Q: The target is a DUF2853 family protein from Hyphomicrobiales: MSYPTYDLEKCLADIERFDSHPDRGAVERLTHYLLPTIQNHDAQFVATSEEQEVTYVEEKWAQDRLGASASAAHEAVAHVARQMKDTHNKSRITFYYLVAKKLGKLGAIPG

The starting minibinder is: SEEKEEKLKELKKKFKEFMKKVEERKKGGDEKDKEFLEFMINIAQYFKDNFDIYNSEDFEFILKKKARKNPNNADIYQEFVKLKKEFEEVKELQ

Here is the predicted structure of the unmutated complex.
Amino acid sequence: MSYPTYDLEKCLADIERFDSHPDRGAVERLTHYLLPTIQNHDAQFVATSEEQEVTYVEEKWAQDRLGASASAAHEAVAHVARQMKDTHNKSRITFYYLVAKKLGKLGAIPG
Amino acid sequence: SEEKEEKLKELKKKFKEFMKKVEERKKGGDEKDKEFLEFMINIAQYFKDNFDIYNSEDFEFILKKKARKNPNNADIYQEFVKLKKEFEEVKELQ
Repeated sequence: MSYPTYDLEKCLADIERFDSHPDRGAVERLTHYLLPTIQNHDAQFVATSEEQEVTYVEEKWAQDRLGASASAAHEAVAHVARQMKDTHNKSRITFYYLVAKKLGKLGAIPG
Repeated sequence: SEEKEEKLKELKKKFKEFMKKVEERKKGGDEKDKEFLEFMINIAQYFKDNFDIYNSEDFEFILKKKARKNPNNADIYQEFVKLKKEFEEVKELQ
């Protein structure tokens, strides 16, 4: 029985819009880590206009998983939200990758 | 260990049975219910097939929000919560 699939090359292409040399290994781990989440269409995106979603990324991704301080997590998430300001549908994979990159934590991405 | 392997086999069967139950429930639901139940099926399939590597809580955040808007399927949601707890317990076995 096959899983629902993800398209690693499509993920890399989206990330390349913001990072000219994406860390392929980090992206691969991240897509694996988020695979059950992205099975739902709404969950494929981060709604940066919703405070609860922004707070979740700061607390659970940046702080708990990546080990950042609360202030570094807040600054990184705010930075990436601005970096992606012209992208209406902000891919959760791309958003999480760029937060990890901003924090210097691509190596800490689980998966 | 043989104990962990046997418990994983039993748990995989429980996820398969859960998925069948949810597929039957999905046949009778409206579009919002179907989306929620489909998400449950996909998550259950992931757990069934990836016992060694799942460690994300992100789906739980989203799933819980959707479950609150789907009270007619609260029983299915609670059954999944129990299965996930069993998964975590088995994962911690040596």

A: All structures and outcomes here are computed predictions, with nothing measured in a lab.

Q: Binder F61, in helix 3, rests against target Y56. Assume F61M is introduced. Is binding predicted to drop?

A: No, it's predicted to stay about level, so the starting design remains the current lead. Methionine reaches target Q52, E53 and Y56, suggesting that a long, flexible side chain can replace the ring.

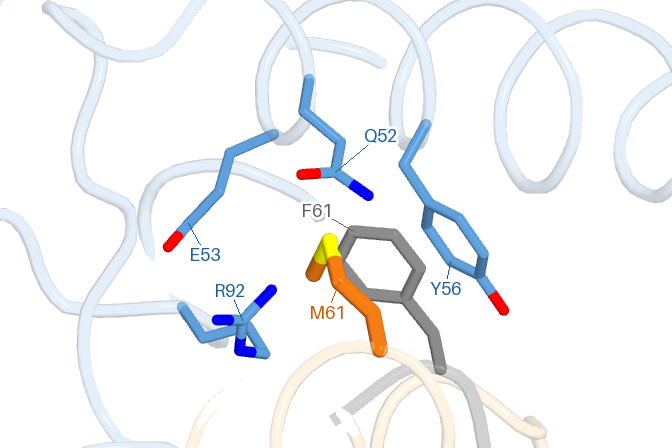
F61M, with the old side chain gray, the new one orange, and target Q52, E53, Y56 and R92 blue. In every panel, a dashed line is a polar contact in that particular model; the discussion ignores those that don't recur across predictions.

Q: S56, in the binder's loop, touches target Y33. Should I expect S56R to boost binding?

A: No, expect a steep decline. The mutant has no reliable bound pose; arginine may be too bulky here.

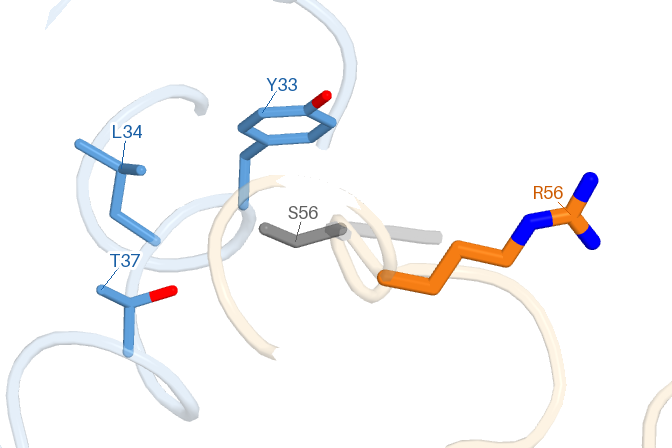
S56R with target Y33, L34 and T37.

Q: True or false: S56L, replacing that same serine, would cost some binding.

A: True, a loss is predicted, and the binder's placement is uncertain. Leucine could in principle pack against target Y33, but its size may outweigh that.

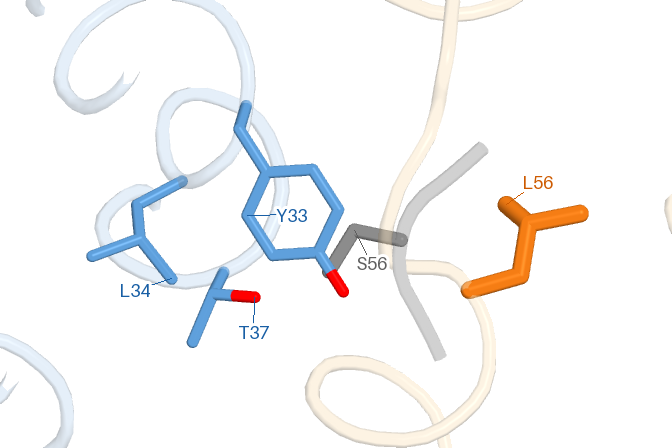
S56L with target Y33, L34 and T37.

Q: Assume S56N goes in instead. Is binding predicted to drop?

A: Yes, it's predicted to drop, again without a dependable pose. Asparagine is polar like serine, so size seems the likelier problem.

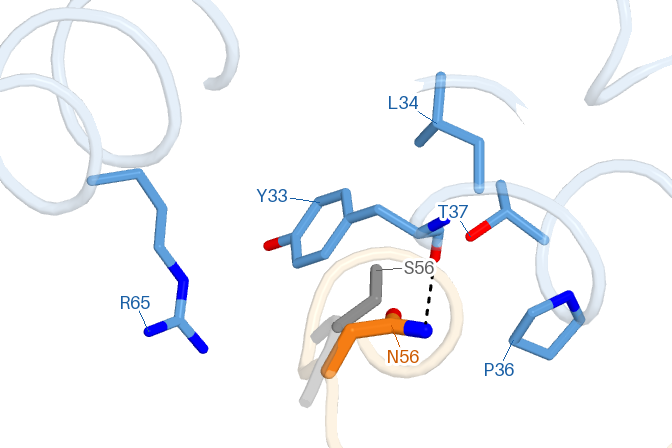
S56N with target Y33, L34, P36, T37 and R65.

Q: Binder loop residue D58 contacts target L34 and T37, and hydrogen-bonds to target Y96 and, through its backbone, Y56. Should I expect D58F to boost binding?

A: No, expect a large decline. No convincing complex emerges, perhaps because phenylalanine crowds the site and lacks aspartate's hydrogen-bonding carboxylate.

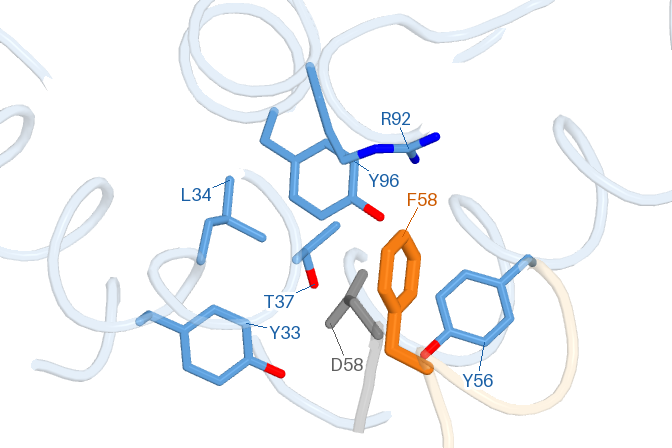
D58F with target L34, T37, Y56 and Y96.

Q: Binder Q45, in helix 2, hydrogen-bonds to the backbone of target S2. True or false: Q45E would cost some binding.

A: False; it gains predicted binding and becomes the current lead. Glutamate lies against target M1 instead. Its charge may suit the target's amino terminus, though the contacts don't establish that.

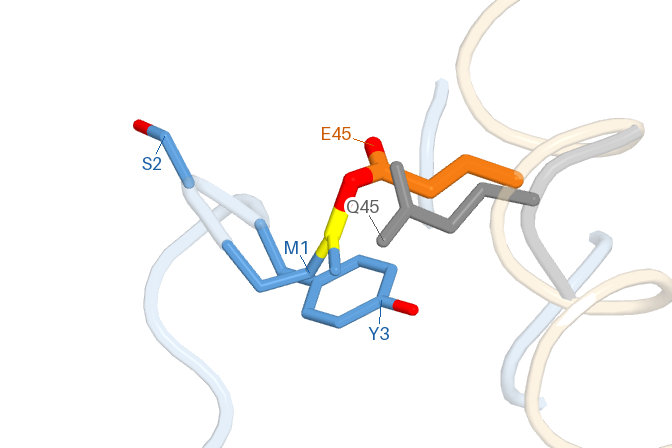
Q45E with target M1, S2 and Y3.

Q: Binder loop residue E57 only grazes target Y56 and R65. With E57D, is binding predicted to drop?

A: Yes, a drop is predicted. Aspartate's backbone hydrogen-bonds to target Y56, but binder N55 leaves target P36, and binder S56 loses a hydrogen bond to target T37. The shorter side chain may unsettle the loop.

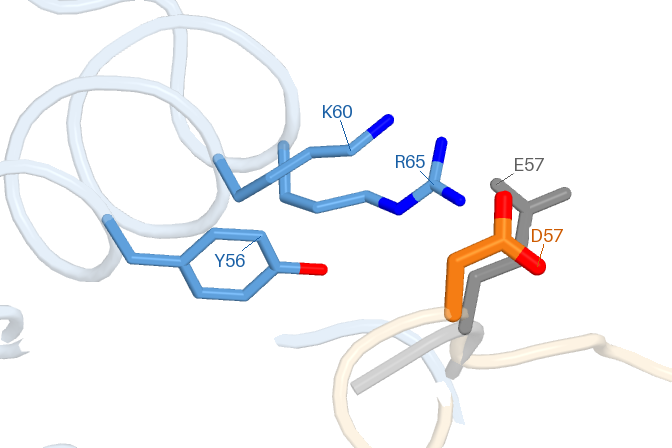
E57D with target Y56, K60 and R65.

Q: Binder loop residue Y54 leans on target Y33 and P110. Should I expect Y54I to boost binding?

A: No, expect little change, so the current lead keeps tyrosine. Isoleucine touches the same partners, suggesting that this packing needs no aromatic ring.

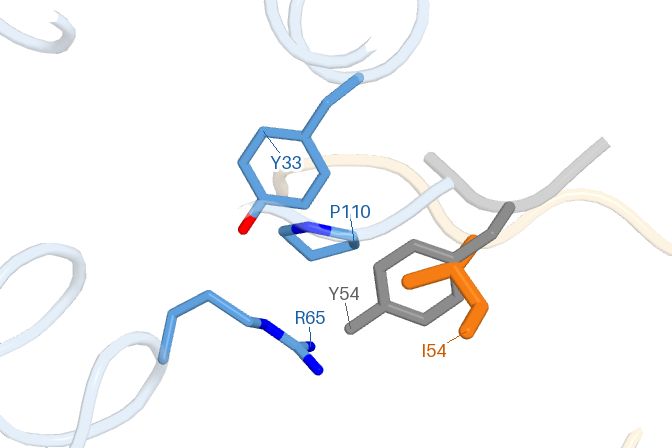
Y54I with target Y33, R65 and P110.

Q: In the current lead, F61 contacts target Q52, E53 and Y56. True or false: F61V would cost some binding.

A: True, the predicted loss is large, with no trustworthy pose. Since methionine is tolerated, valine probably lacks the reach, and its branching may also suit the helix poorly.

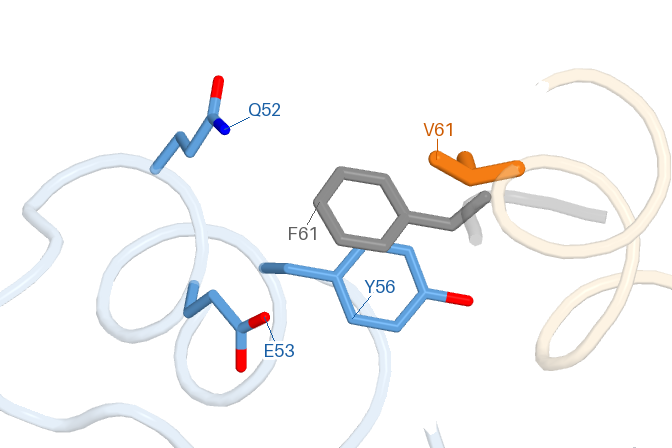
F61V with target Q52, E53 and Y56.

Q: Binder E35, in helix 2, hydrogen-bonds to target N40 but sits near target D42, another negative charge. Assume E35F is introduced. Is binding predicted to drop?

A: Yes, it's predicted to fall sharply, leaving the pose unresolved. Any relief from repulsion seems outweighed by putting a large nonpolar ring beside polar residues.

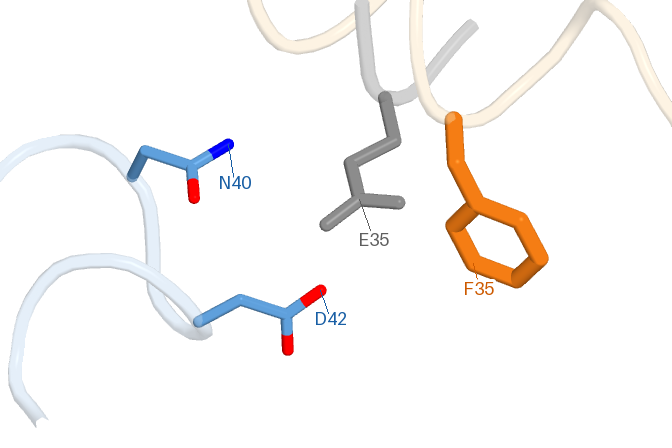
E35F with target N40 and D42.

Q: Binder K66, in helix 3, forms a salt bridge with target D42. Should I expect K66S to boost binding?

A: Yes, a boost is predicted, and K66S joins Q45E in the current lead. Serine just brushes target N40, while binder N42, I43 and Y54 gain contacts with target Y3, Q39 and G111, respectively. Some other contacts go, but the smaller residue may let helix 2 settle more snugly.

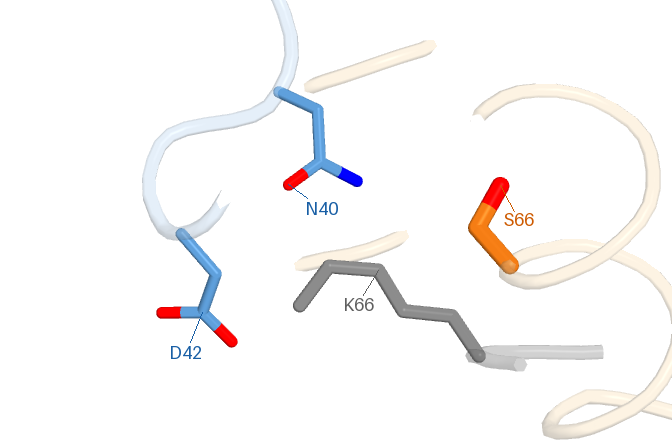
K66S with target N40 and D42.

Q: Binder E57 now forms a salt bridge with target R65, and its backbone hydrogen-bonds to target Y56. True or false: E57I would cost some binding.

A: True, predicted binding falls a long way, with no clear placement. Isoleucine cannot form that bridge, and given aspartate's decline, both charge and length probably matter.

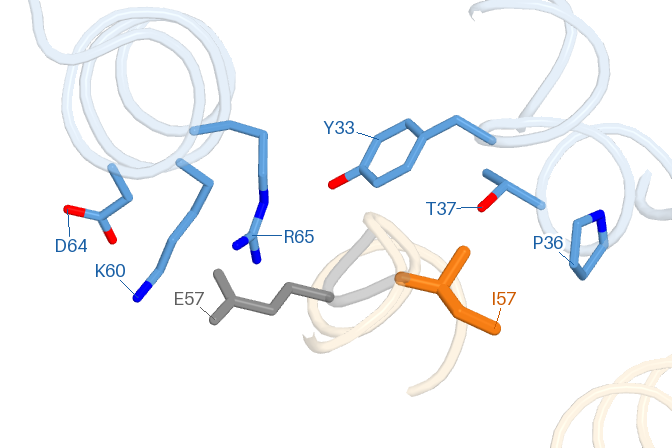
E57I with target Y33, P36, T37, K60, D64 and R65.

Q: Binder loop residue F59 covers target P36 and T37, with its backbone hydrogen-bonded to the latter. Assume F59I is introduced. Is binding predicted to drop?

A: Yes, a severe drop is predicted, and the pose is uncertain. Aromatic rings stack well on proline, and branched isoleucine probably cannot reproduce that fit.

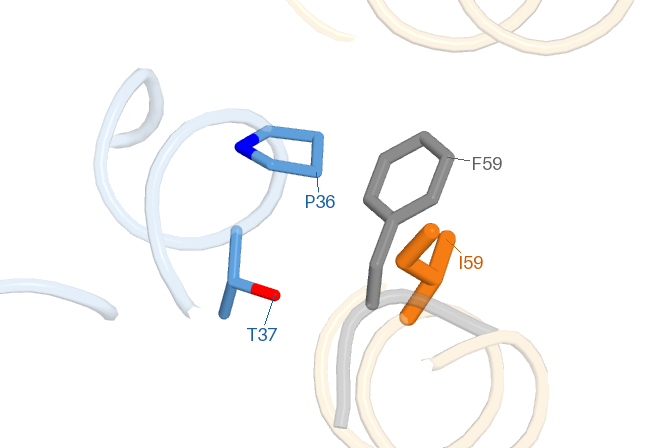
F59I with target P36 and T37.

Q: Binder S56 still touches target Y33. Should I expect S56G to boost binding?

A: Yes, expect a boost; the current lead takes this mutation too. Glycine lightly touches target H32, Y33 and P36, and the binder shifts. Its E57 now packs against target Y33, with a hydrogen bond between their backbones, while its Y54 trades target Y33, P110 and G111 for P36. Glycine's small size and backbone freedom may permit this rearrangement.

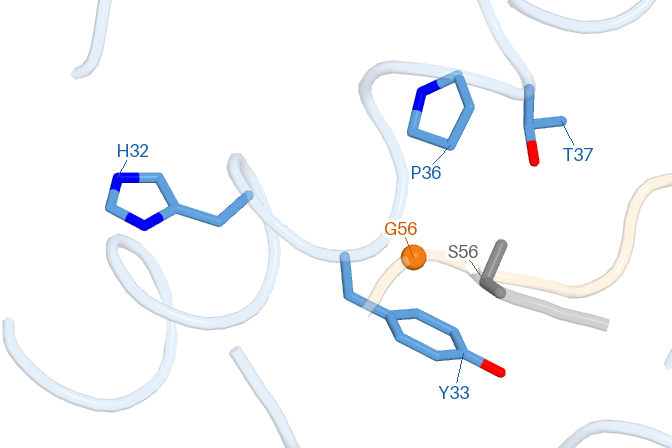
S56G with target H32, Y33, P36 and T37.

Q: Binder F39, in helix 2, sits against target Q39 and N40. True or false: F39Y would cost some binding.

A: True, binding is predicted to weaken. Tyrosine keeps both partners, so the contacts don't explain the loss.

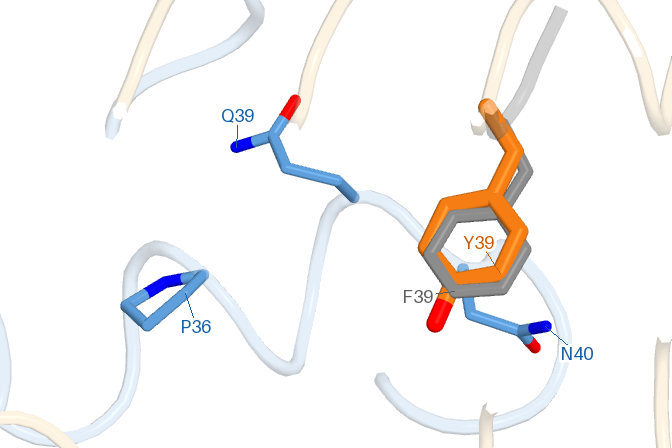
F39Y with target P36, Q39 and N40.

Q: L93, in the binder's tail, makes no lasting target contact. With L93M, is binding predicted to drop?

A: No, it's predicted to hold about level, and leucine stays. Methionine makes no lasting contact either, which probably explains the indifference.

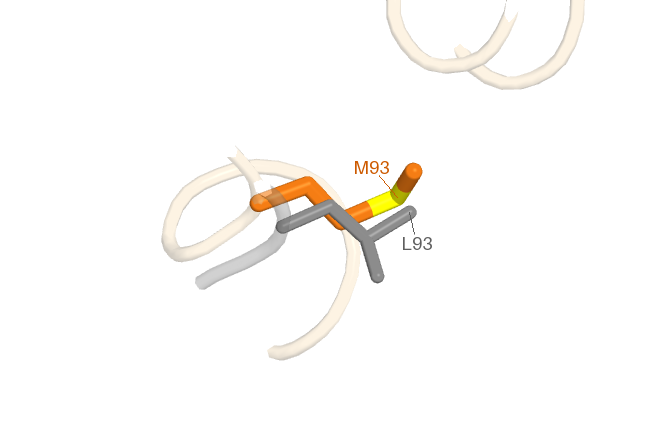
L93M, with no target residue near enough to draw.

Q: Binder loop residue N55 skims target Y33, R65, P110 and G111. Should I expect N55F to boost binding?

A: No, expect a large decline. Phenylalanine and binder I53 meet target P36, but binder Y46 and Y54 lose it, and binder E57 approaches the like-charged target D64. The new ring may displace better packing.

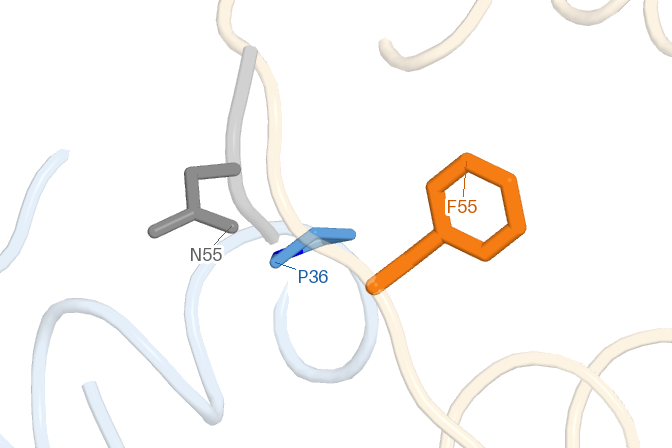
N55F with target P36, the old binder overlaid on the new pose.

Q: Which design comes out best overall?

A: The one carrying Q45E, S56G and K66S, predicted to bind far better than the start, with a confidently modelled interface: SEEKEEKLKELKKKFKEFMKKVEERKKGGDEKDKEFLEFMINIAEYFKDNFDIYNGEDFEFILKKSARKNPNNADIYQEFVKLKKEFEEVKELQ

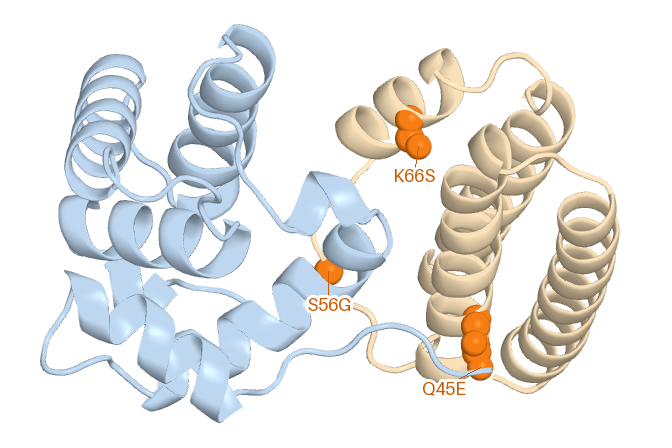
The final complex, with the target pale blue, the binder pale orange and the mutated side chains as orange spheres.

Q: What does this target want from a binder?

A: The predictions favor a binder loop fitted closely against target Y33, P36, T37, Y56 and Y96. That loop does best with glycine at 56, glutamate at 57, aspartate at 58 and phenylalanine at 59. In the final pose, binder E57 hydrogen-bonds to target T37, Y56 and Y96, while binder Y46, Y54 and F59 gather around target P36.

On the binder's helices, the predictions favor glutamate at 35 and 45, phenylalanine at 39, a long nonpolar side chain at 61 against target Y56, and a small polar one at 66, where serine ends up hydrogen-bonding to target N40. Binder K65 supplies salt bridges to target E50 and E53, and binder K69 to target D42.

In the binder, they argue against enlarging 56, shortening 57 or 61, placing isoleucine at 57 or 59, adding a hydroxyl at 39, and putting phenylalanine at 35, 55 or 58.